Client: The target is a cytidine deaminase from Actinomycetota: MNDTELLATARAAAEHAYVPYSNLRVGAALIGASGTIYTGANVENAAYPSTLCAEAVAIGHAVASGERAIESLAVVSLDLTAIFPCGQCRQRMSEFNVERVIMEDPNGDPECHSLEELLPGRFVDWRRGSTST

The starting nanobody is: QVQLQESGGGLVQPGGSLRLSCAASGFTVDENRMNWVRQAPEKGLEWVSAIRRGTDRTYYKDSVKGRFTVSRDNAKNTLYLQMNSLKPEDAAQYYCAKKENNYDPEFTYRGQGTQVTVSS

Computed backbone of the complex, before any changes:
């Protein structure tokens, strides 16, 4: 599956978003290390801090299915152009070693970023005296 | 016709090494994500490692990381699994595998497998 197809999958997932408070539909699609695709869409809550972002839903689905590393994750909005993941979801991606973060540029074309570009100096495993790999 | 044939299994003592091979035909290993999976008696199929299409990027189950190395030889259309520091819990039937597509939750294409036995 290429980046264009992964973005299209994320767009399809966004159609199921639960967004009564913002009307901002976001979808995510990821490829796990095994090659399987998992999807998510945002799930808003009246208590705003209880909202789940699309990326968290997709990662949760993948991890619940046994995935521990993620090759690529695409995120897209049906209602805004060229969105970026929020800081919380960048940290969630860091936990599972997401290598390629795919977003939509202003023209709707895929734009790939490394996680290091999006979250420099990220919070990593603090329990050990060595760098994680 | 997609075909996969594993070889190189055998009996080893704990701490020993084996190198598994997987000869592929009907497709190009470099153009596909290739996986190693294993099945122990009375257990389900367990994913072990993968190598990403067209790159040297590899992925491993945590319990084998640092001990196992997946690689491929594009000229021979062959996938390898180097297994070092083998433990009794690594004993299983090993398969090389590919998914039919990214929506396939199973490893639809795999060979007959090769048995790895670790005994003291």
């Amino acid at each position: 599956m290429n980046d264009t197809e992964l973005l299209a999958t994320a767009r399809a997932a966004a159609e199921h978003a639960y967004v009564p408070y913002s009307n901002l539909r976001v979808g995510a699609a990821l490829i796990g290390a095994s090659g399987t695709i998992y999807t998510g869409a945002n799930v808003e809550n009246a208590a705003y801090p209880s909202t789940l972002c699309a990326e968290a839903v997709a990662i949760g689905h993948a991890v619940a299915s046994g995935e521990r590393a993620i090759e690529s994750l695409a995120v897209v909005s049906l209602d805004l152009t060229a969105i970026f993941p929020c800081g919380q979801c960048r940290q969630r991606m860091s936990e599972f070693n997401v290598e390629r973060v795919i977003m939509e540029d202003p023209n709707g074309d895929p734009e790939c970023h490394s996680l290091e570009e999006l979250l420099p100096g990220r919070f990593v495993d603090w329990r050990r005296g060595s760098t994680s790999t | 016709q997609v075909q996969l044939q594993e070889s190189g299994g055998g009996l080893v003592q704990p701490g020993g090494s084996l190198r598994l091979s997987c000869a592929a035909s009907g497709f190009t290993v470099d153009e596909n994500r290739m996986n190693w999976v294993r099945q122990a008696p009375e257990k389900g199929l367990e994913w072990v490692s993968a190598i990403r299409r067209g790159t040297d990027r590899t992925y491993y189950k945590d319990s084998v990381k640092g001990r196992f190395t997946v690689s491929r030889d594009n000229a021979k259309n062959t996938l390898y699994l180097q297994m070092n520091s083998l433990k009794p819990e690594d004993a299983a039937q090993y398969y090389c595998a590919k998914k039919e597509n990214n929506y396939d939750p199973e490893f639809t294409y795999r060979g007959q497998g090769t048995q790895v036995t670790v005994s003291s």

Consultant: The structures and all effects on binding are computed predictions, with no measurement behind them.

Client: The first design carries Asn102→Gln. In the binder's CDR3, Asn102 hydrogen-bonds to the backbone of target Met1 and Gly35, and rests against Ile37 while pairing with it backbone to backbone. How does it fare?

Consultant: It ranks worse, so the starting sequence remains the working design. No reliable binding pose emerges. Glutamine holds the same amide one carbon farther out, which may upset the local fit in this particular background.

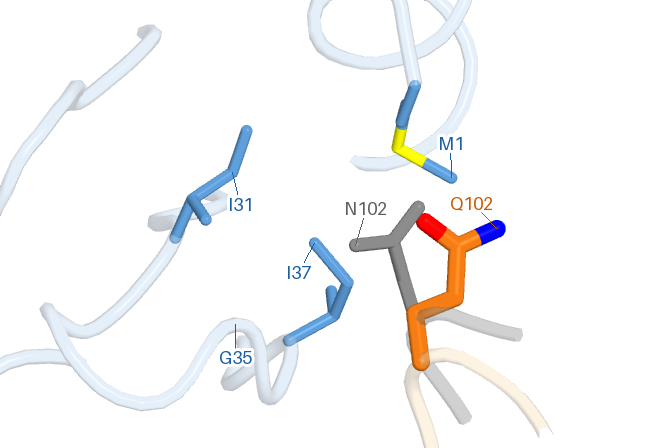
Asn102→Gln near target Met1, Gly35 and Ile37, with the old side chain in gray, the new one in orange and target residues in blue. In every panel, a dashed line is a polar contact in that particular model; a bond that most other predictions lack is treated as absent in the text.

Client: What about Lys99→Gln? This CDR3 lysine lies against target Ser34 and Gly35 and hydrogen-bonds to Thr36.

Consultant: The mutation is predicted to be deleterious and is dropped. The binder's placement becomes uncertain, perhaps because glutamine lacks lysine's reach and positive charge.

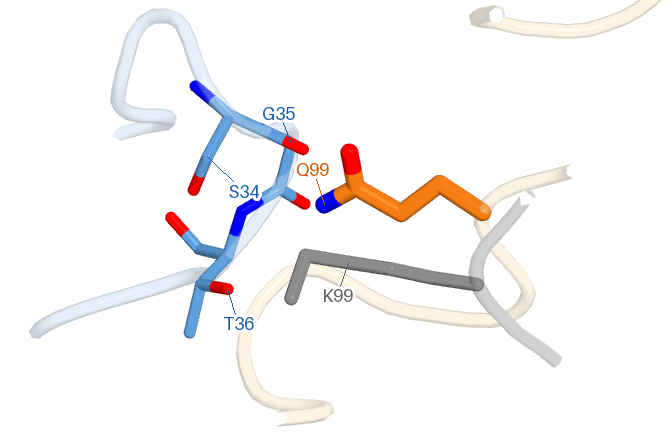
Lys99→Gln laid onto the earlier pose, beside target Ser34, Gly35 and Thr36.

Client: And Asp104→Ser, also in CDR3? The aspartate only grazes target Thr36.

Consultant: This ranks better and becomes the working design. Ser104 makes a backbone hydrogen bond with target Thr36. Binder Asn35 now meets target Ser34, and binder Tyr59 hydrogen-bonds to target Glu71, although binder Lys99 loses touch with target Gly35. A small, uncharged side chain may let the loop settle closer to the target's strand.

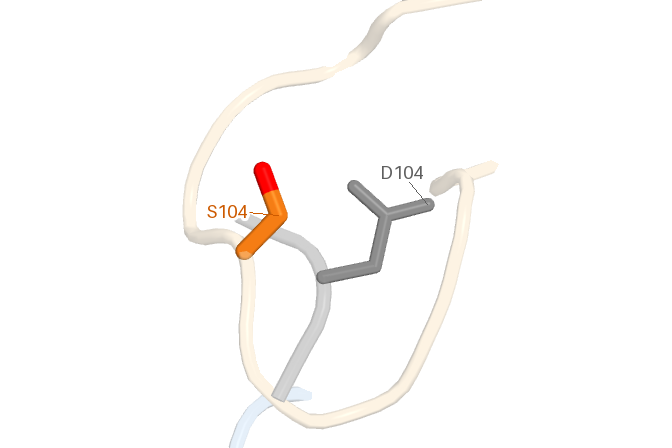
Asp104→Ser, with no target residue close enough to be drawn.

Client: With Ser104 in place, what does Asn102→Gln do? Here the asparagine bonds to the backbone of target Gly35, and both pairs with and leans on Ile37.

Consultant: This time it is predicted to be neutral, and the working design keeps Asn102. Glutamine gives up the bond to target Gly35 but retains both interactions with Ile37. The cost of a mutation evidently can depend on its neighbors.

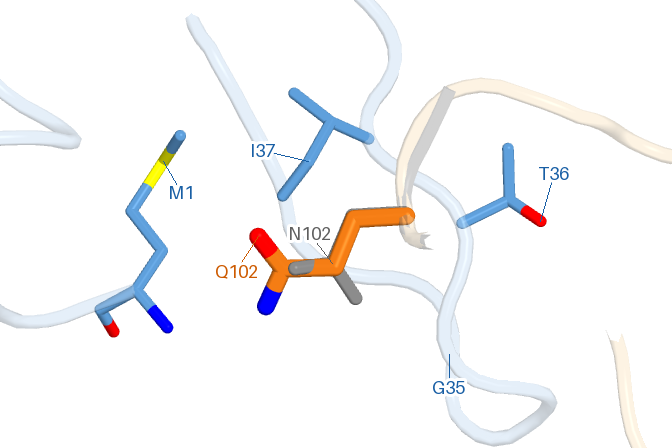
Asn102→Gln beside target Met1, Gly35, Thr36 and Ile37.

Client: Next is Arg52→Tyr in CDR2, where the arginine lies against target Glu71 and forms a salt bridge with it.

Consultant: That design ranks far worse and is set aside, with no dependable pose. Tyrosine cannot offer the glutamate a positive charge, so loss of the salt bridge is the likely cause.

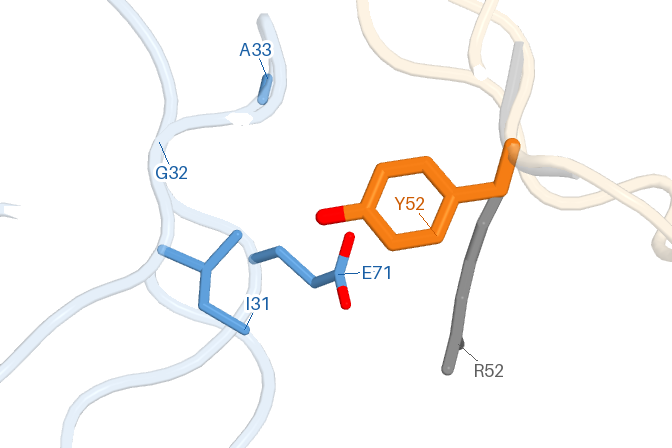
Arg52→Tyr superimposed on the earlier pose, near target Ile31, Ala33 and Glu71.

Client: How about Arg33→Phe in CDR1? This arginine also forms a salt bridge with target Glu71, bonds to the backbone of target Ala33, and covers Ser34 and Gly35.

Consultant: It is predicted to be strongly deleterious, so Arg33 stays. No convincing complex forms in the prediction. A rigid, nonpolar ring presumably cannot stand in for a group that supplies both charge and hydrogen bonding.

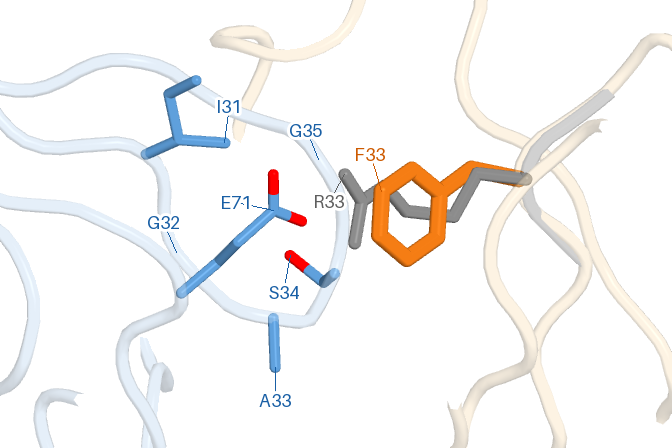
Arg33→Phe laid onto the earlier pose, with target Ala33, Ser34, Gly35 and Glu71.

Client: What of Tyr59→Phe/Asn102→Gln? Tyr59 in CDR2 touches target Ala33, Glu71 and Glu99, hydrogen-bonding to both glutamates. Asn102 still engages target Gly35 and Ile37.

Consultant: The pair is predicted to be beneficial, and both mutations enter the working design. Phe59 stays against target Ala33 and Glu71 without the hydrogen bonds, while Gln102 keeps its hold on target Ile37. The ring may matter more than its hydroxyl. Gln102 alone is neutral in this background, so the gain could come from Phe59 or from the combination.

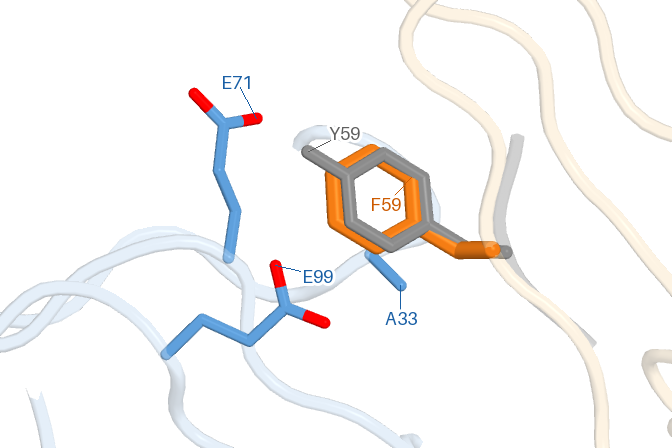
Tyr59→Phe with target Ala33, Glu71 and Glu99.

Client: Then Arg53→Asp, at a CDR2 position with no persistent target contact?

Consultant: It ranks better and is carried forward. Asp53 has no lasting contact either, so contacts do not explain the gain. Reversing the charge might ease repulsion in a loop that also holds binder Arg52 and Arg57.

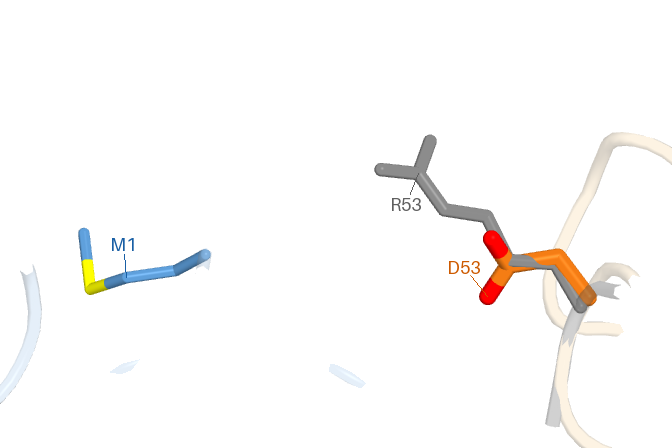
Arg53→Asp, shown with target Met1.

Client: What happens with Ala50→Trp? This CDR2 alanine just brushes target Ala33.

Consultant: The design ranks far worse and is discarded. Its pose cannot be placed with confidence, probably because there is too little room for an indole ring where a methyl group sat.

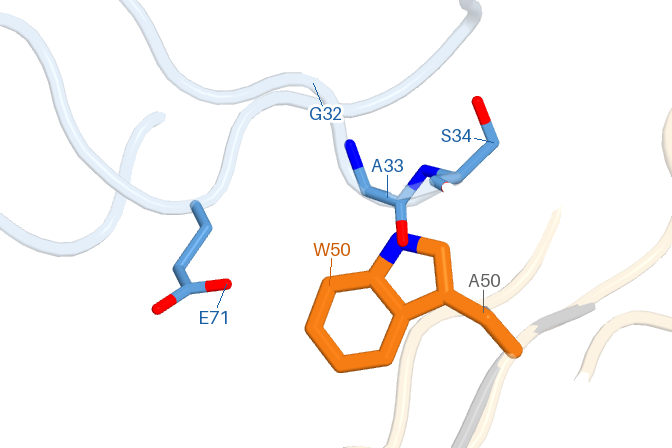
Ala50→Trp overlaid on the earlier pose, near target Gly32, Ala33, Ser34 and Glu71.

Client: And Tyr103→Gly in CDR3? The tyrosine makes only glancing contact with target Met1 and Thr36.

Consultant: The prediction is strongly deleterious, and Tyr103 remains. Gly103 gains a backbone pairing with target Gly35, but binder Gln102 loses its pairing with target Ile37. Also gone are binder Lys99's salt bridge to target Glu67 and binder Trp47's contact with target Arg68. The tyrosine may help shape the loop despite touching so little.

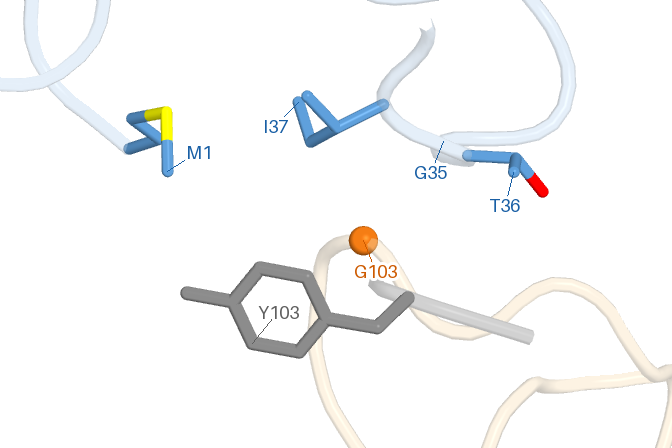
Tyr103→Gly beside target Met1, Gly35, Thr36 and Ile37.

Client: How does Phe59→Lys/Gln102→Ile compare? Phe59 rests on target Ala33 and Glu71, while Gln102 touches target Met1 and Ile37 and pairs with the latter's backbone.

Consultant: It ranks far worse, so neither mutation is kept. Lys59 touches target Ala33 and Glu99 and bonds to the backbone of Ile70 and Asn97. Ile102 preserves the interactions with target Ile37 but loses Met1. The new bonds may not repay the lost packing, though neither mutation can be singled out.

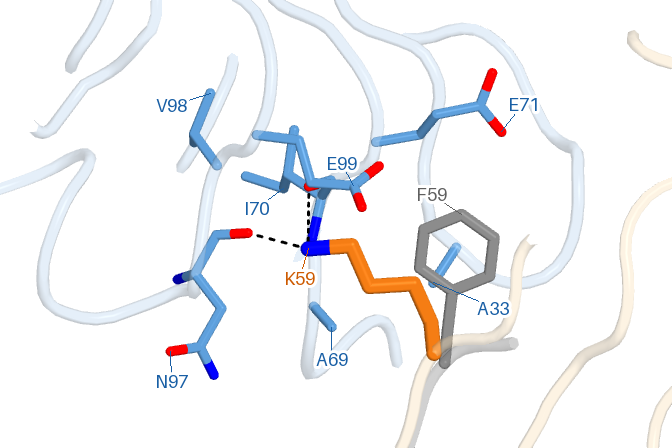
Phe59→Lys among target Ala33, Ile70, Glu71, Asn97 and Glu99.

Client: Consider Asn35→Leu in CDR1. The asparagine sits against target Ser34 and hydrogen-bonds to its backbone.

Consultant: This is predicted to be highly deleterious and is not adopted. Leucine still touches target Ser34 but cannot make the bond. Binder Lys99 loses its bonds to target Ser34 and Glu67, and binder Phe107 also parts from that serine. The amide seems to support a polar network that a hydrophobic group of similar size cannot.

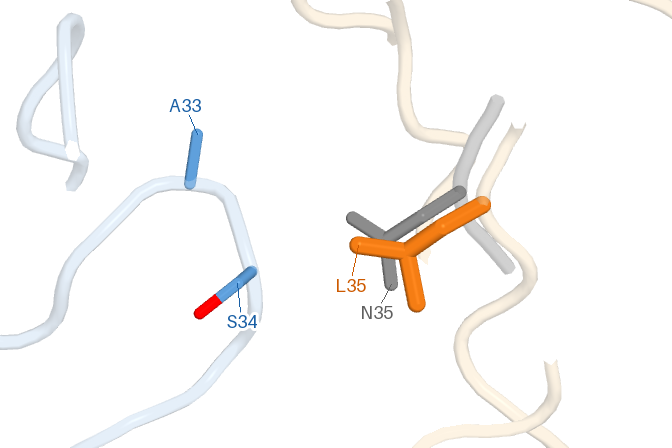
Asn35→Leu next to target Ala33 and Ser34.

Client: What about Arg33→Thr? The arginine still spans target Ala33, Ser34 and Gly35 and pairs with Glu71.

Consultant: It ranks worse, leaving the working design unchanged. Thr33 reaches only target Gly35, and binder Trp47 loses target Arg68 and Ala69. Binder Arg57 picks up a salt bridge to target Glu71, which may partly compensate for threonine being short and uncharged.

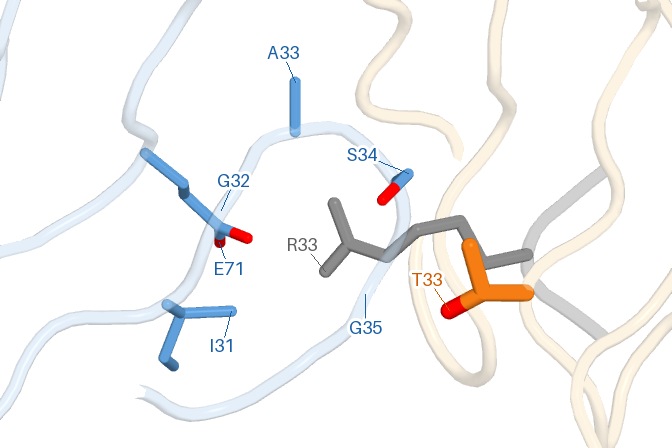
Arg33→Thr with target Ala33, Ser34, Gly35 and Glu71.

Client: And Tyr103→Asn/Ser104→Gly? Tyr103 skims target Met1 and Thr36, and Ser104 has its backbone hydrogen bond with that threonine.

Consultant: Together they rank far worse and are dropped. Asn103 meets target Ile37, Gly104 keeps the backbone bond, and binder Arg57 comes near the similarly charged target Arg100. These contacts hardly explain so large a fall. A floppier loop is plausible, but the two mutations' effects cannot be separated.

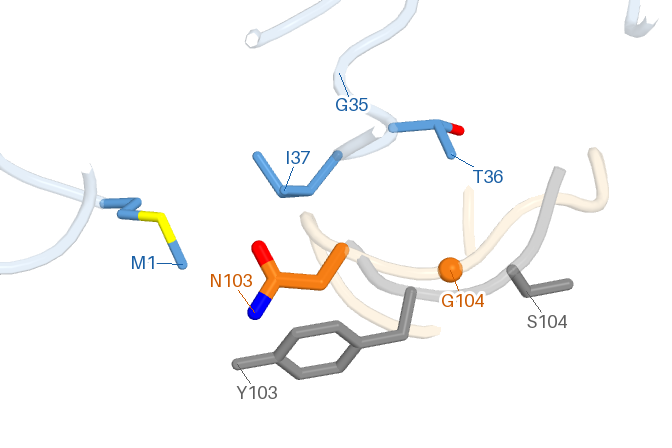
Tyr103→Asn/Ser104→Gly near target Met1, Gly35, Thr36 and Ile37.

Client: What does Asn35→Gln/Arg57→Tyr do? Asn35 bonds to the backbone of target Ser34, and Arg57 in CDR2 forms a salt bridge with target Glu99.

Consultant: The combination is predicted to be severely deleterious and is rejected. It yields no trustworthy pose. The longer amide may fit poorly, the lost charge may matter, or both.

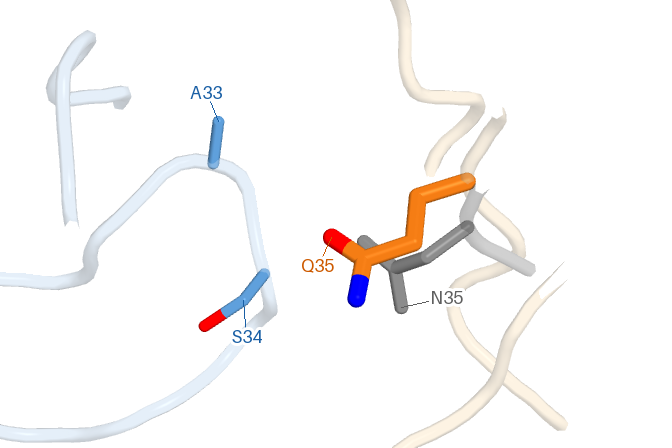
Asn35→Gln beside target Ala33 and Ser34.

Client: Which design ranks best overall?

Consultant: The one carrying Arg53→Asp/Tyr59→Phe/Asn102→Gln/Asp104→Ser, which ranks far better than the start and has a confidently predicted interface. Its sequence is: QVQLQESGGGLVQPGGSLRLSCAASGFTVDENRMNWVRQAPEKGLEWVSAIRDGTDRTFYKDSVKGRFTVSRDNAKNTLYLQMNSLKPEDAAQYYCAKKENQYSPEFTYRGQGTQVTVSS

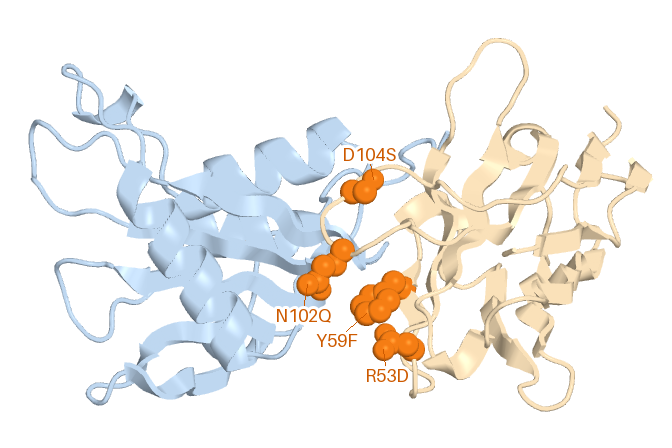
The whole final complex, with the target in pale blue, the binder in pale orange and side chains that differ from the start as orange spheres.

Client: So what does this target want from a binder?

Consultant: The predictions favor positive charges facing its glutamates: binder Arg33 and Arg52 at target Glu71, binder Lys99 at target Glu67, and binder Arg57 at target Glu99, although Arg57 is never changed alone. They also favor a close fit along the target's stretch from Ala33 to Ile37. There the binder's short Asn35 amide and its Lys99 bond to target Ser34, while binder Gln102 and Ser104 make backbone bonds with target Ile37 and Thr36, respectively. The binder's Trp47, Phe59 and Phe107 add aromatic packing around target Ala33 and Ser34.

Among the binder's less engaged side chains, the predictions prefer a small alanine at 50, aspartate over arginine at 53, tyrosine at 103, and serine over aspartate at 104. With that serine present, position 102 accepts either asparagine or glutamine. They argue against trading the salt-bridging residues for neutral ones, adding bulk at 50, putting leucine at 35, or removing Tyr103 merely because it makes little direct contact.